The binder covers a patch of strands, flanking loops and helical residues on a pyruvate/ketoisovalerate oxidoreductase catalytic domain-containing protein from the PVC group. This surface mixes hydrophobic side chains with charged and polar ones.

Target sequence: MKTQMVNVKIAGLGGMGVLTATRILAEVFFRRGLDVKKAEVHGMSQRGGSVCSDVRAGEKVFSPMIPAGGTDFLVLFQDDQLPLYEADCSPRTVILRASTLDQSALANKRALNSAMIGMLSREFADVPAEDWRAVIRDTFPAKLLDANLSAFELGRSHAR

Starting nanobody (VHH): QVQLQESGGGLVQAGGSLRLSCAASGTILRNNAVGWYRQAPGKERELVAGIIFLGITEYADSVKGRFTISRDNAKNTVYLQMNSLKPEDTAVYYCAVDTSETRYFTDDYDYWGQGTQVTVSS

Predicted starting complex, target first:
């Protein structure tokens, strides 16, 4: 049986919301009926250390680990982390960088992760925007929803 | 037996637009990689645009920003919107379906359409 699969790496520093972005992405794919695997890699367990999380989704996923050169999308919260993951990428890897976003337009700087999810969501044309919004609503407490939903829209409207 | 039918080709002046359609029976376009290829006389067939799993898209450098591939899952149809057409875009355009899990398009597709002619005059 042939299997279609997408491999997403989300990378940054501790405290930037990498793991929350990972959970949102995985839940969107899970609600679409996909088999989803996650793998998390931390540097030191302190704030400011390198954080990377892999999401693999498809009809059937046997391993949470993205093979060398197998990354389809790299969501990069901090540009100086890129060298750590170059072996996981190929010339076809799409790199989405927080540094390209007008972060001054965020109502809350802690919503950067929702903006990066917005930017990534454009790459999946079969996934309606409301599917992402529904997961965001289920992820954040009510007082944070407006900031995270507006951040999502900022990222989704971003020109690449 | 899968049958792919292209439509929407024709003659258009440079700078104009056309929308190509690729229709198939069943769900084969919805669930699989679908590519638009083109072949001009005397040239090798080349990938123009592709749409794969989850609606991820890819474009040849020569058409980026001018062409848009899309999929209507309700109609089991894939489209190629071609804007700002140039004489260099003149070719027979083919719809093709790959039922493998590859994420990059090659000429090794499982099913091909008959093709539709696009001619761009200056």
């Amino acid at each position: 049986m042939k299997t279609q699969m997408v491999n997403v790496k989300i990378a940054g520093l501790g405290g930037m919301g990498v793991l929350t972005a990972t959970r949102i992405l995985a839940e969107v794919f899970f609600r679409r009926g996909l088999d989803v695997k996650k793998a998390e890699v931390h540097g030191m367990s302190q704030r400011g250390g390198s954080v990377c999380s892999d999401v693999r989704a498809g009809e059937k996923v046997f391993s949470p680990m993205i093979p060398a050169g197998g990354t389809d999308f790299l969501v990069l919260f901090q540009d100086d982390q890129l060298p750590l993951y170059e072996a996981d990428c190929s010339p076809r890897t799409v790199i989405l960088r927080a540094s390209t976003l007008d972060q001054s337009a965020l109502a809350n700087k802690r919503a950067l992760n929702s903006a990066m999810i917005g930017m990534l969501s454009r790459e999946f044309a079969d996934v309606p925007a409301e599917d992402w919004r529904a997961v965001i609503r289920d992820t954040f407490p009510a007082k944070l929803l407006d900031a995270n939903l507006s951040a999502f829209e900022l990222g989704r409207s971003h020109a690449r | 037996q899968v049958q792919l039918q292209e439509s929407g080709g024709g003659l258009v002046q440079a700078g104009g637009s056309l929308r190509l359609s690729c229709a198939a029976s069943g769900t084969i376009l919805r669930n699989n990689a679908v590519g638009w290829y083109r072949q001009a006389p005397g040239k090798e067939r080349e990938l123009v645009a592709g749409i794969i799993f989850l609606g991820i898209t890819e474009y040849a450098d020569s058409v980026k920003g001018r062409f848009t591939i899309s999929r209507d899952n309700a109609k089991n149809t894939v489209y190629l919107q071609m804007n700002s057409l140039k004489p260099e875009d003149t070719a027979v355009y083919y719809c093709a379906v790959d039922t493998s899990e590859t994420r990059y398009f090659t000429d090794d597709y499982d099913y091909w359409g008959q093709g539709t002619q696009v001619t761009v005059s200056s």

Numbering is sequential along each chain and follows no antibody scheme. All structures and outcomes are computed rather than measured, so every binding effect is a prediction.

Initially, the binder's CDR2 lays Phe53, Leu54 and Ile56 across a patch that includes target Val6, Phe29, Leu34, Phe73 and Phe124, and its backbone hydrogen-bonds to target Ala125 and Asp126. CDR3 reaches target Thr3, Asp72 and Arg92, while framework Arg71 pairs with target Asp126. This is the first working design.

## Variant 1: L54H/D110L

Here L54H/D110L lowers predicted binding. In CDR2, Leu54 rests against target Val6, Phe29, Leu34 and Phe124, whereas Asp110 in CDR3 has no stable partner. The variant cannot be placed reliably on the target. Polar histidine plausibly suits that hydrophobic patch poorly, although the two changes are not separated.

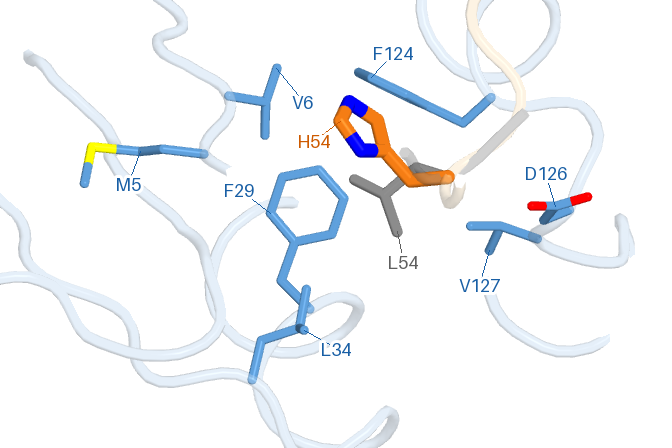
L54H, laid onto the earlier pose near target Val6, Phe29, Leu34 and Phe124, with the old side chain gray, the new one orange and target residues blue. The close-ups each come from a single predicted structure, whose polar contacts are dashed; the text goes by what most predictions agree on, which may be fewer bonds.

## Variant 2: F53L/G55Y

The binder with F53L/G55Y is a weaker predicted hit than the working design. In CDR2, Phe53 covers target Gln4, Met5, Val6, Leu34 and Gly58, and the Gly55 backbone bonds to target Ala125 and Asp126. No dependable binding mode emerges. Leucine may cover too little, or tyrosine may crowd the target loop.

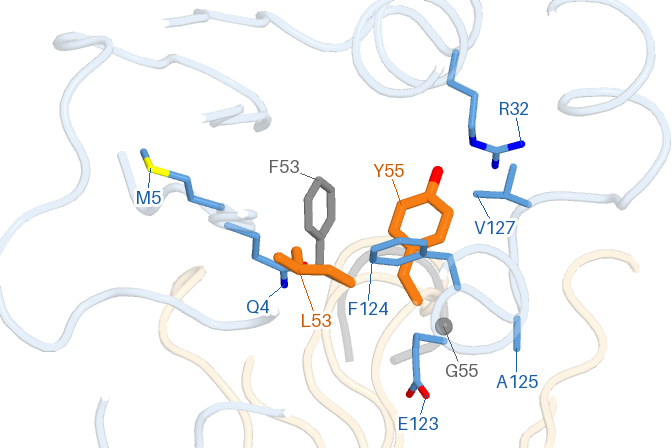
F53L/G55Y, laid onto the earlier pose, with target Gln4, Met5, Phe124 and Ala125.

## Variant 3: I52R/E101Y/F105W

With I52R/E101Y/F105W, affinity for the target is expected to increase. In CDR2, Ile52 only grazes target Asp126, but the longer, positive Arg52 forms a salt bridge with target Asp72. In CDR3, Tyr101 gives up glutamate's hydrogen bond to the target Thr3 backbone and lies against Thr3 and Gln4. Binder Trp105, unlike the phenylalanine it replaces, settles against target Arg92, while binder Tyr104 loses that contact.

Charge pairing and broader aromatic contact may both contribute. This becomes the working design.

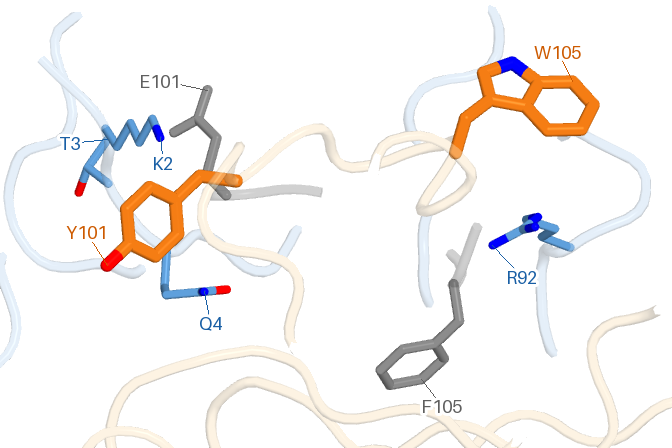
E101Y/F105W with target Lys2, Thr3, Gln4 and Arg92.

## Variant 4: F53Y/E58F/D107L

On this prediction, F53Y/E58F/D107L would make binding stronger. Binder Tyr53 retains target Gln4, Met5 and Gly58 but releases Val6 and Leu34. Framework position 58 trades a salt bridge with target Arg92 for a glancing touch, and CDR3 position 107 has no lasting contact either way. The contacts do not explain the gain. All three changes are carried forward.

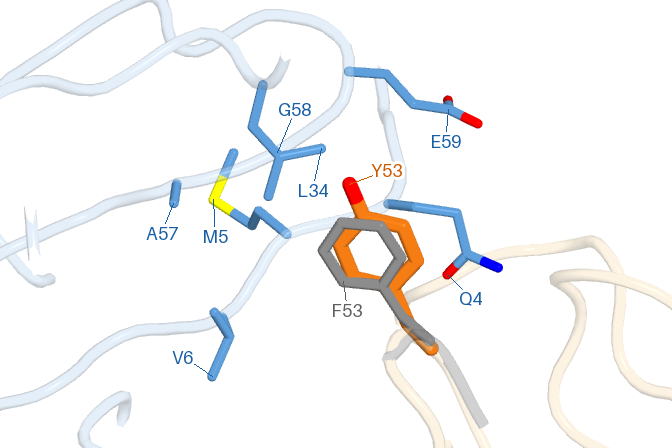
F53Y with target Gln4, Met5, Val6, Leu34 and Gly58.

## Variant 5: G55V/I56M

For G55V/I56M, computed binding goes down sharply. Binder Ile56 sits against target Val6, Phe73 and Phe124, and the Gly55 backbone bonds to target Asp126. The variant's placement is uncertain. Branched valine may strain the CDR2 turn, and flexible methionine may fit the patch less snugly.

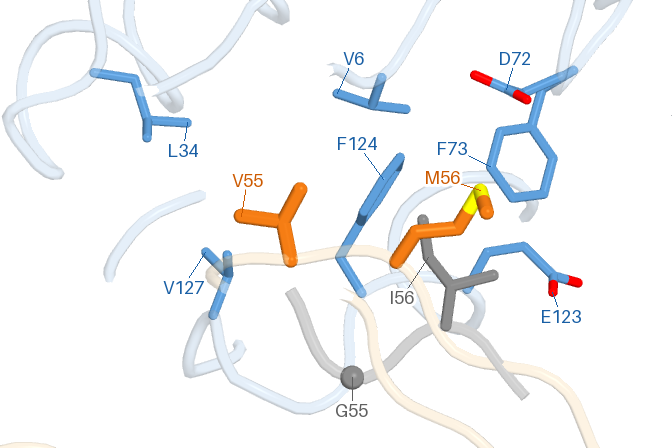
G55V/I56M with target Val6, Phe73, Glu123 and Phe124.

## Variant 6: Y53R/G55P

The predicted affinity conferred by Y53R/G55P falls far short of the working design's, and no reliable complex results. Arginine removes the ring lying on target Gln4, Met5 and Gly58. Proline lacks an amide hydrogen and restricts the backbone, which could disrupt the bond from binder position 55 to target Asp126.

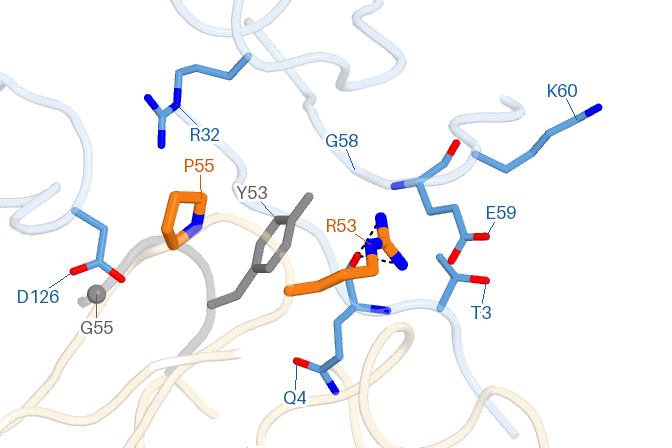
Y53R/G55P with target Gln4, Gly58, Glu59 and Asp126.

## Variant 7: N31I/Y101D/T102N

Here N31I/Y101D/T102N lowers modelled binding. CDR1 position 31 loses its backbone hydrogen bond with target Gln4, and CDR3 position 102 lets go of target Lys2. Binder Asp101 still meets target Lys2 and Thr3 and bonds to the Thr3 backbone, but no longer covers Gln4. A new salt bridge from binder Arg30 to target Glu59 apparently cannot offset the thinner contact with the target's N-terminal segment.

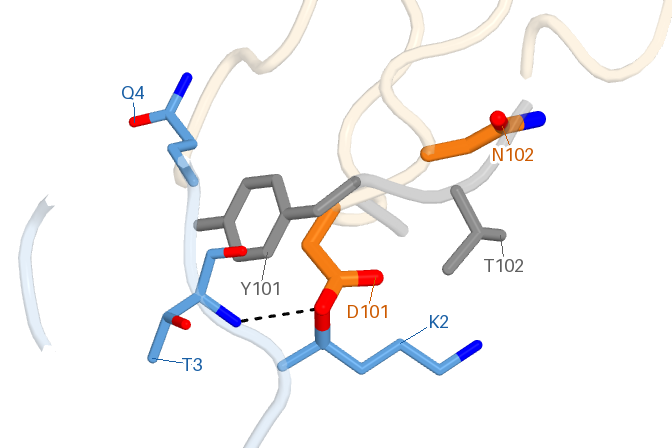
Y101D/T102N with target Lys2, Thr3 and Gln4.

## Variant 8: N32D/R52H/L54V

The binder with N32D/R52H/L54V is a much weaker predicted hit than the working design. Asn32 in CDR1 only brushes target Gln4, but binder Arg52 engages target Asp72 and the Met5 backbone, and binder Leu54 occupies the hydrophobic patch. With no trustworthy structure for the variant, one inference is that shorter, mostly neutral histidine and smaller valine cannot reach those partners.

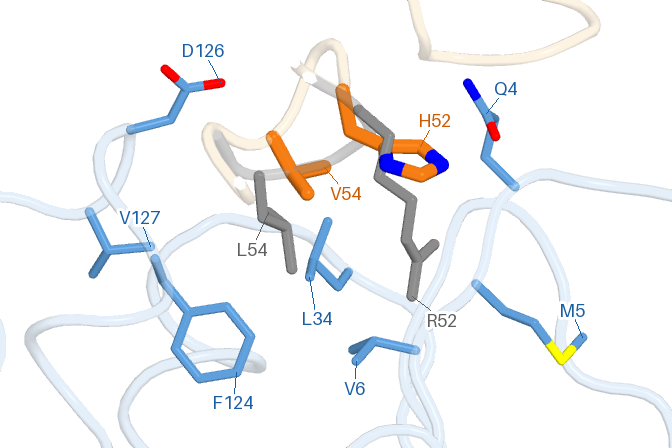
R52H/L54V, laid onto the earlier pose, with target Met5, Val6, Leu34 and Phe124.

## Variant 9: N31S/N32T/G55H

With N31S/N32T/G55H, affinity is expected to decrease steeply. Both CDR1 asparagines lie by target Gln4, Asn31 making a backbone hydrogen bond, while binder Gly55 bonds to target Asp126. The new contacts cannot be established. A ring at position 55 may again crowd the loop, though the CDR1 changes could share the blame.

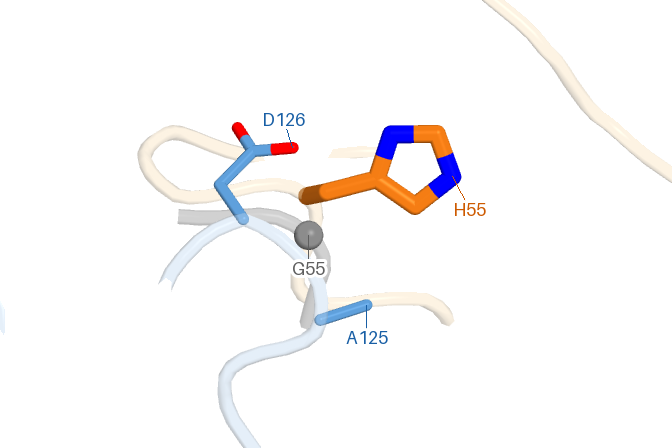
G55H with target Ala125 and Asp126.

## Variant 10: Y53V/I56R/Y101D

On this prediction, Y53V/I56R/Y101D would make binding far weaker, and the binder finds no settled position. Both tyrosine rings around target Gln4 disappear, and a charge replaces the isoleucine facing target Val6, Phe73 and Phe124. Burying arginine there would probably be costly, but its effect is not isolated.

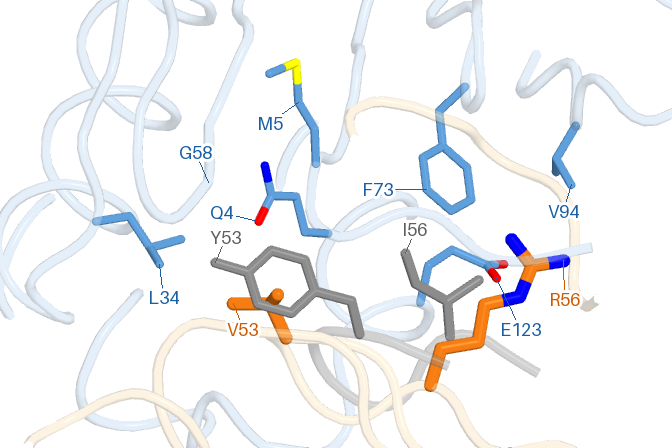
Y53V/I56R with target Gln4, Met5, Leu34 and Phe73.

## Variant 11: N32Y/Y53R/W105E

For N32Y/Y53R/W105E, predicted binding goes down a long way. The changes add bulk beside target Gln4, remove the ring over target Met5 and Gly58, and replace the tryptophan against target Arg92. Glutamate could in principle pair with that arginine, but no convincing arrangement appears. Lost aromatic packing is a plausible cause.

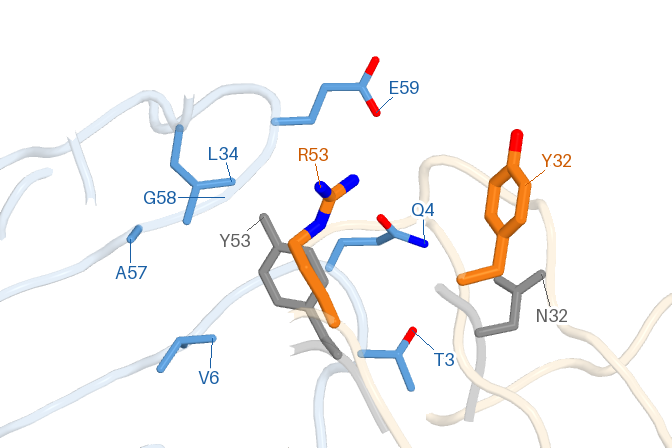
N32Y/Y53R with target Gln4, Leu34, Gly58 and Glu59.

## Variant 12: N31R/N32L/Y53W

The computed affinity conferred by N31R/N32L/Y53W roughly equals that of the working design. Binder Arg31 keeps the backbone bond with target Gln4 and adds a salt bridge to Glu59, while binder Leu32 remains marginal. Binder Trp53 keeps tyrosine's partners and reaches target Leu34, which binder Leu54 then loses. Gains and losses may cancel, and the changes are not kept.

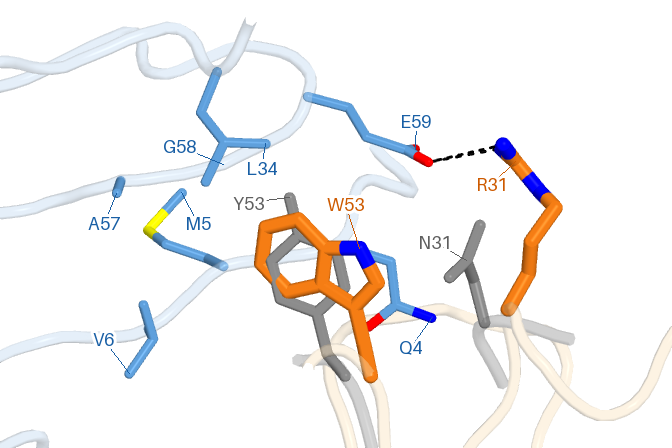
N31R/Y53W with target Gln4, Met5, Leu34 and Glu59.

## Variant 13: G55S/Y109Q

The binder with G55S/Y109Q is a far stronger predicted hit than the working design. Where glycine offers only a backbone bond to target Asp126, Ser55 hydrogen-bonds to that residue and nestles against target Ala125. CDR3 position 109 has no steady partner before or after.

Elsewhere, binder Ser100 meets target Lys2, binder Thr102 gains a backbone bond with target Arg92, and binder Tyr104 bonds to target Asp72. Binder Leu54 and Arg71 lose target Val6 and Asp126, respectively. Small, polar serine seems well matched to the target loop, but Gln109 may also help by reshaping CDR3. This becomes the working design.

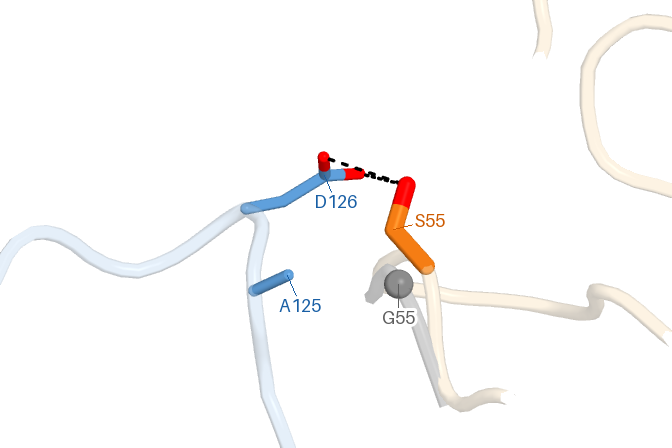
G55S with target Ala125 and Asp126.

## Variant 14: S55P/S100R

With S55P/S100R, affinity is expected to decrease greatly, and the model cannot place the binder with any certainty. Proline removes the hydrogen-bond donors at position 55, beside target Asp126. Binder Ser100 touches target Lys2 and has a backbone bond with Gln4, so arginine there may bring both crowding and charge repulsion.

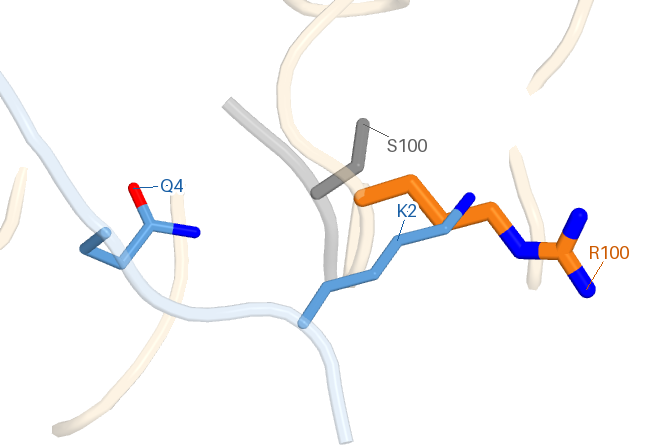
S100R, laid onto the earlier pose, with target Lys2 and Gln4.

## Variant 15: S55G/Y101R/R103S

On this prediction, S55G/Y101R/R103S would make binding weaker. Binder Gly55 has a backbone bond with target Asp126 but loses the packing against Ala125. Binder Arg101 exchanges target Met5 for contact with Gln4 and a salt bridge to Glu59, and binder Ser103 removes a positive charge near target Lys2.

Binder Leu54 regains target Val6, and binder Thr102 takes over from Ser100 against target Lys2. However, the bonds from binder Thr102 and Tyr104 to target Arg92 and Asp72 vanish. Better charge matching apparently fails to cover the losses, which is consistent with a role for Ser55 without proving it.

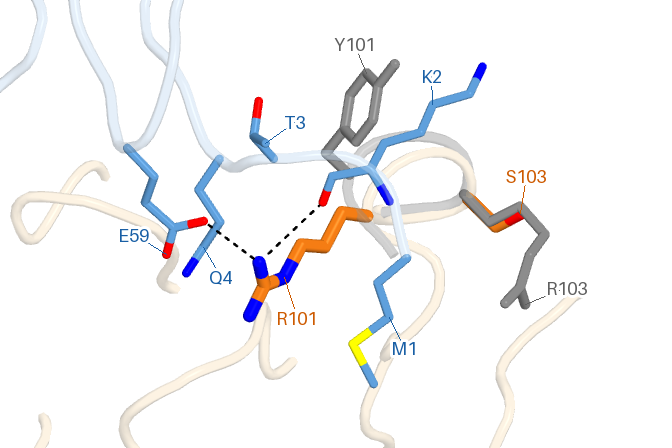
Y101R/R103S, with the old binder laid onto the new pose, near target Lys2, Gln4 and Glu59.

## The resulting design

The best design overall is variant 13, which carries I52R/F53Y/G55S/E58F/E101Y/F105W/D107L/Y109Q. It is predicted to bind far better than the starting nanobody, and its interface is modelled with confidence.

Final sequence: QVQLQESGGGLVQAGGSLRLSCAASGTILRNNAVGWYRQAPGKERELVAGIRYLSITFYADSVKGRFTISRDNAKNTVYLQMNSLKPEDTAVYYCAVDTSYTRYWTLDQDYWGQGTQVTVSS

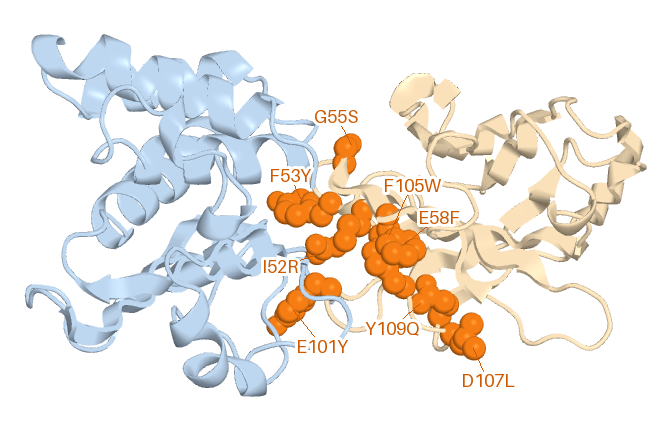
The whole final complex, with the target pale blue, the binder pale orange and side chains that differ from the start as orange spheres.

## What this target wants

The predictions favor an interface centered on CDR2. Binder Leu54 and Ile56 supply aliphatic side chains for target Phe29, Leu34, Phe73 and Phe124, with the Leu54 backbone bonded to target Ala125 and Asp126. Binder position 53 suits an aromatic ring, position 52 an arginine able to reach target Asp72 or the Met5 backbone, and position 55 a small residue, preferably serine.

Around that center, they favor CDR3 aromatics, with Tyr101 on target Met5 and Tyr104 and Trp105 on target Arg92. Small polar residues at binder positions 100 and 102 and the CDR1 asparagines add hydrogen bonds.

They disfavor proline, branching or rings at binder position 55, histidine or valine at 54, methionine or arginine at 56, and loss of the rings at 53, 101 and 105. A salt bridge to target Glu59 never accompanies a predicted improvement. Because every variant combines changes, these preferences for individual positions remain inferences.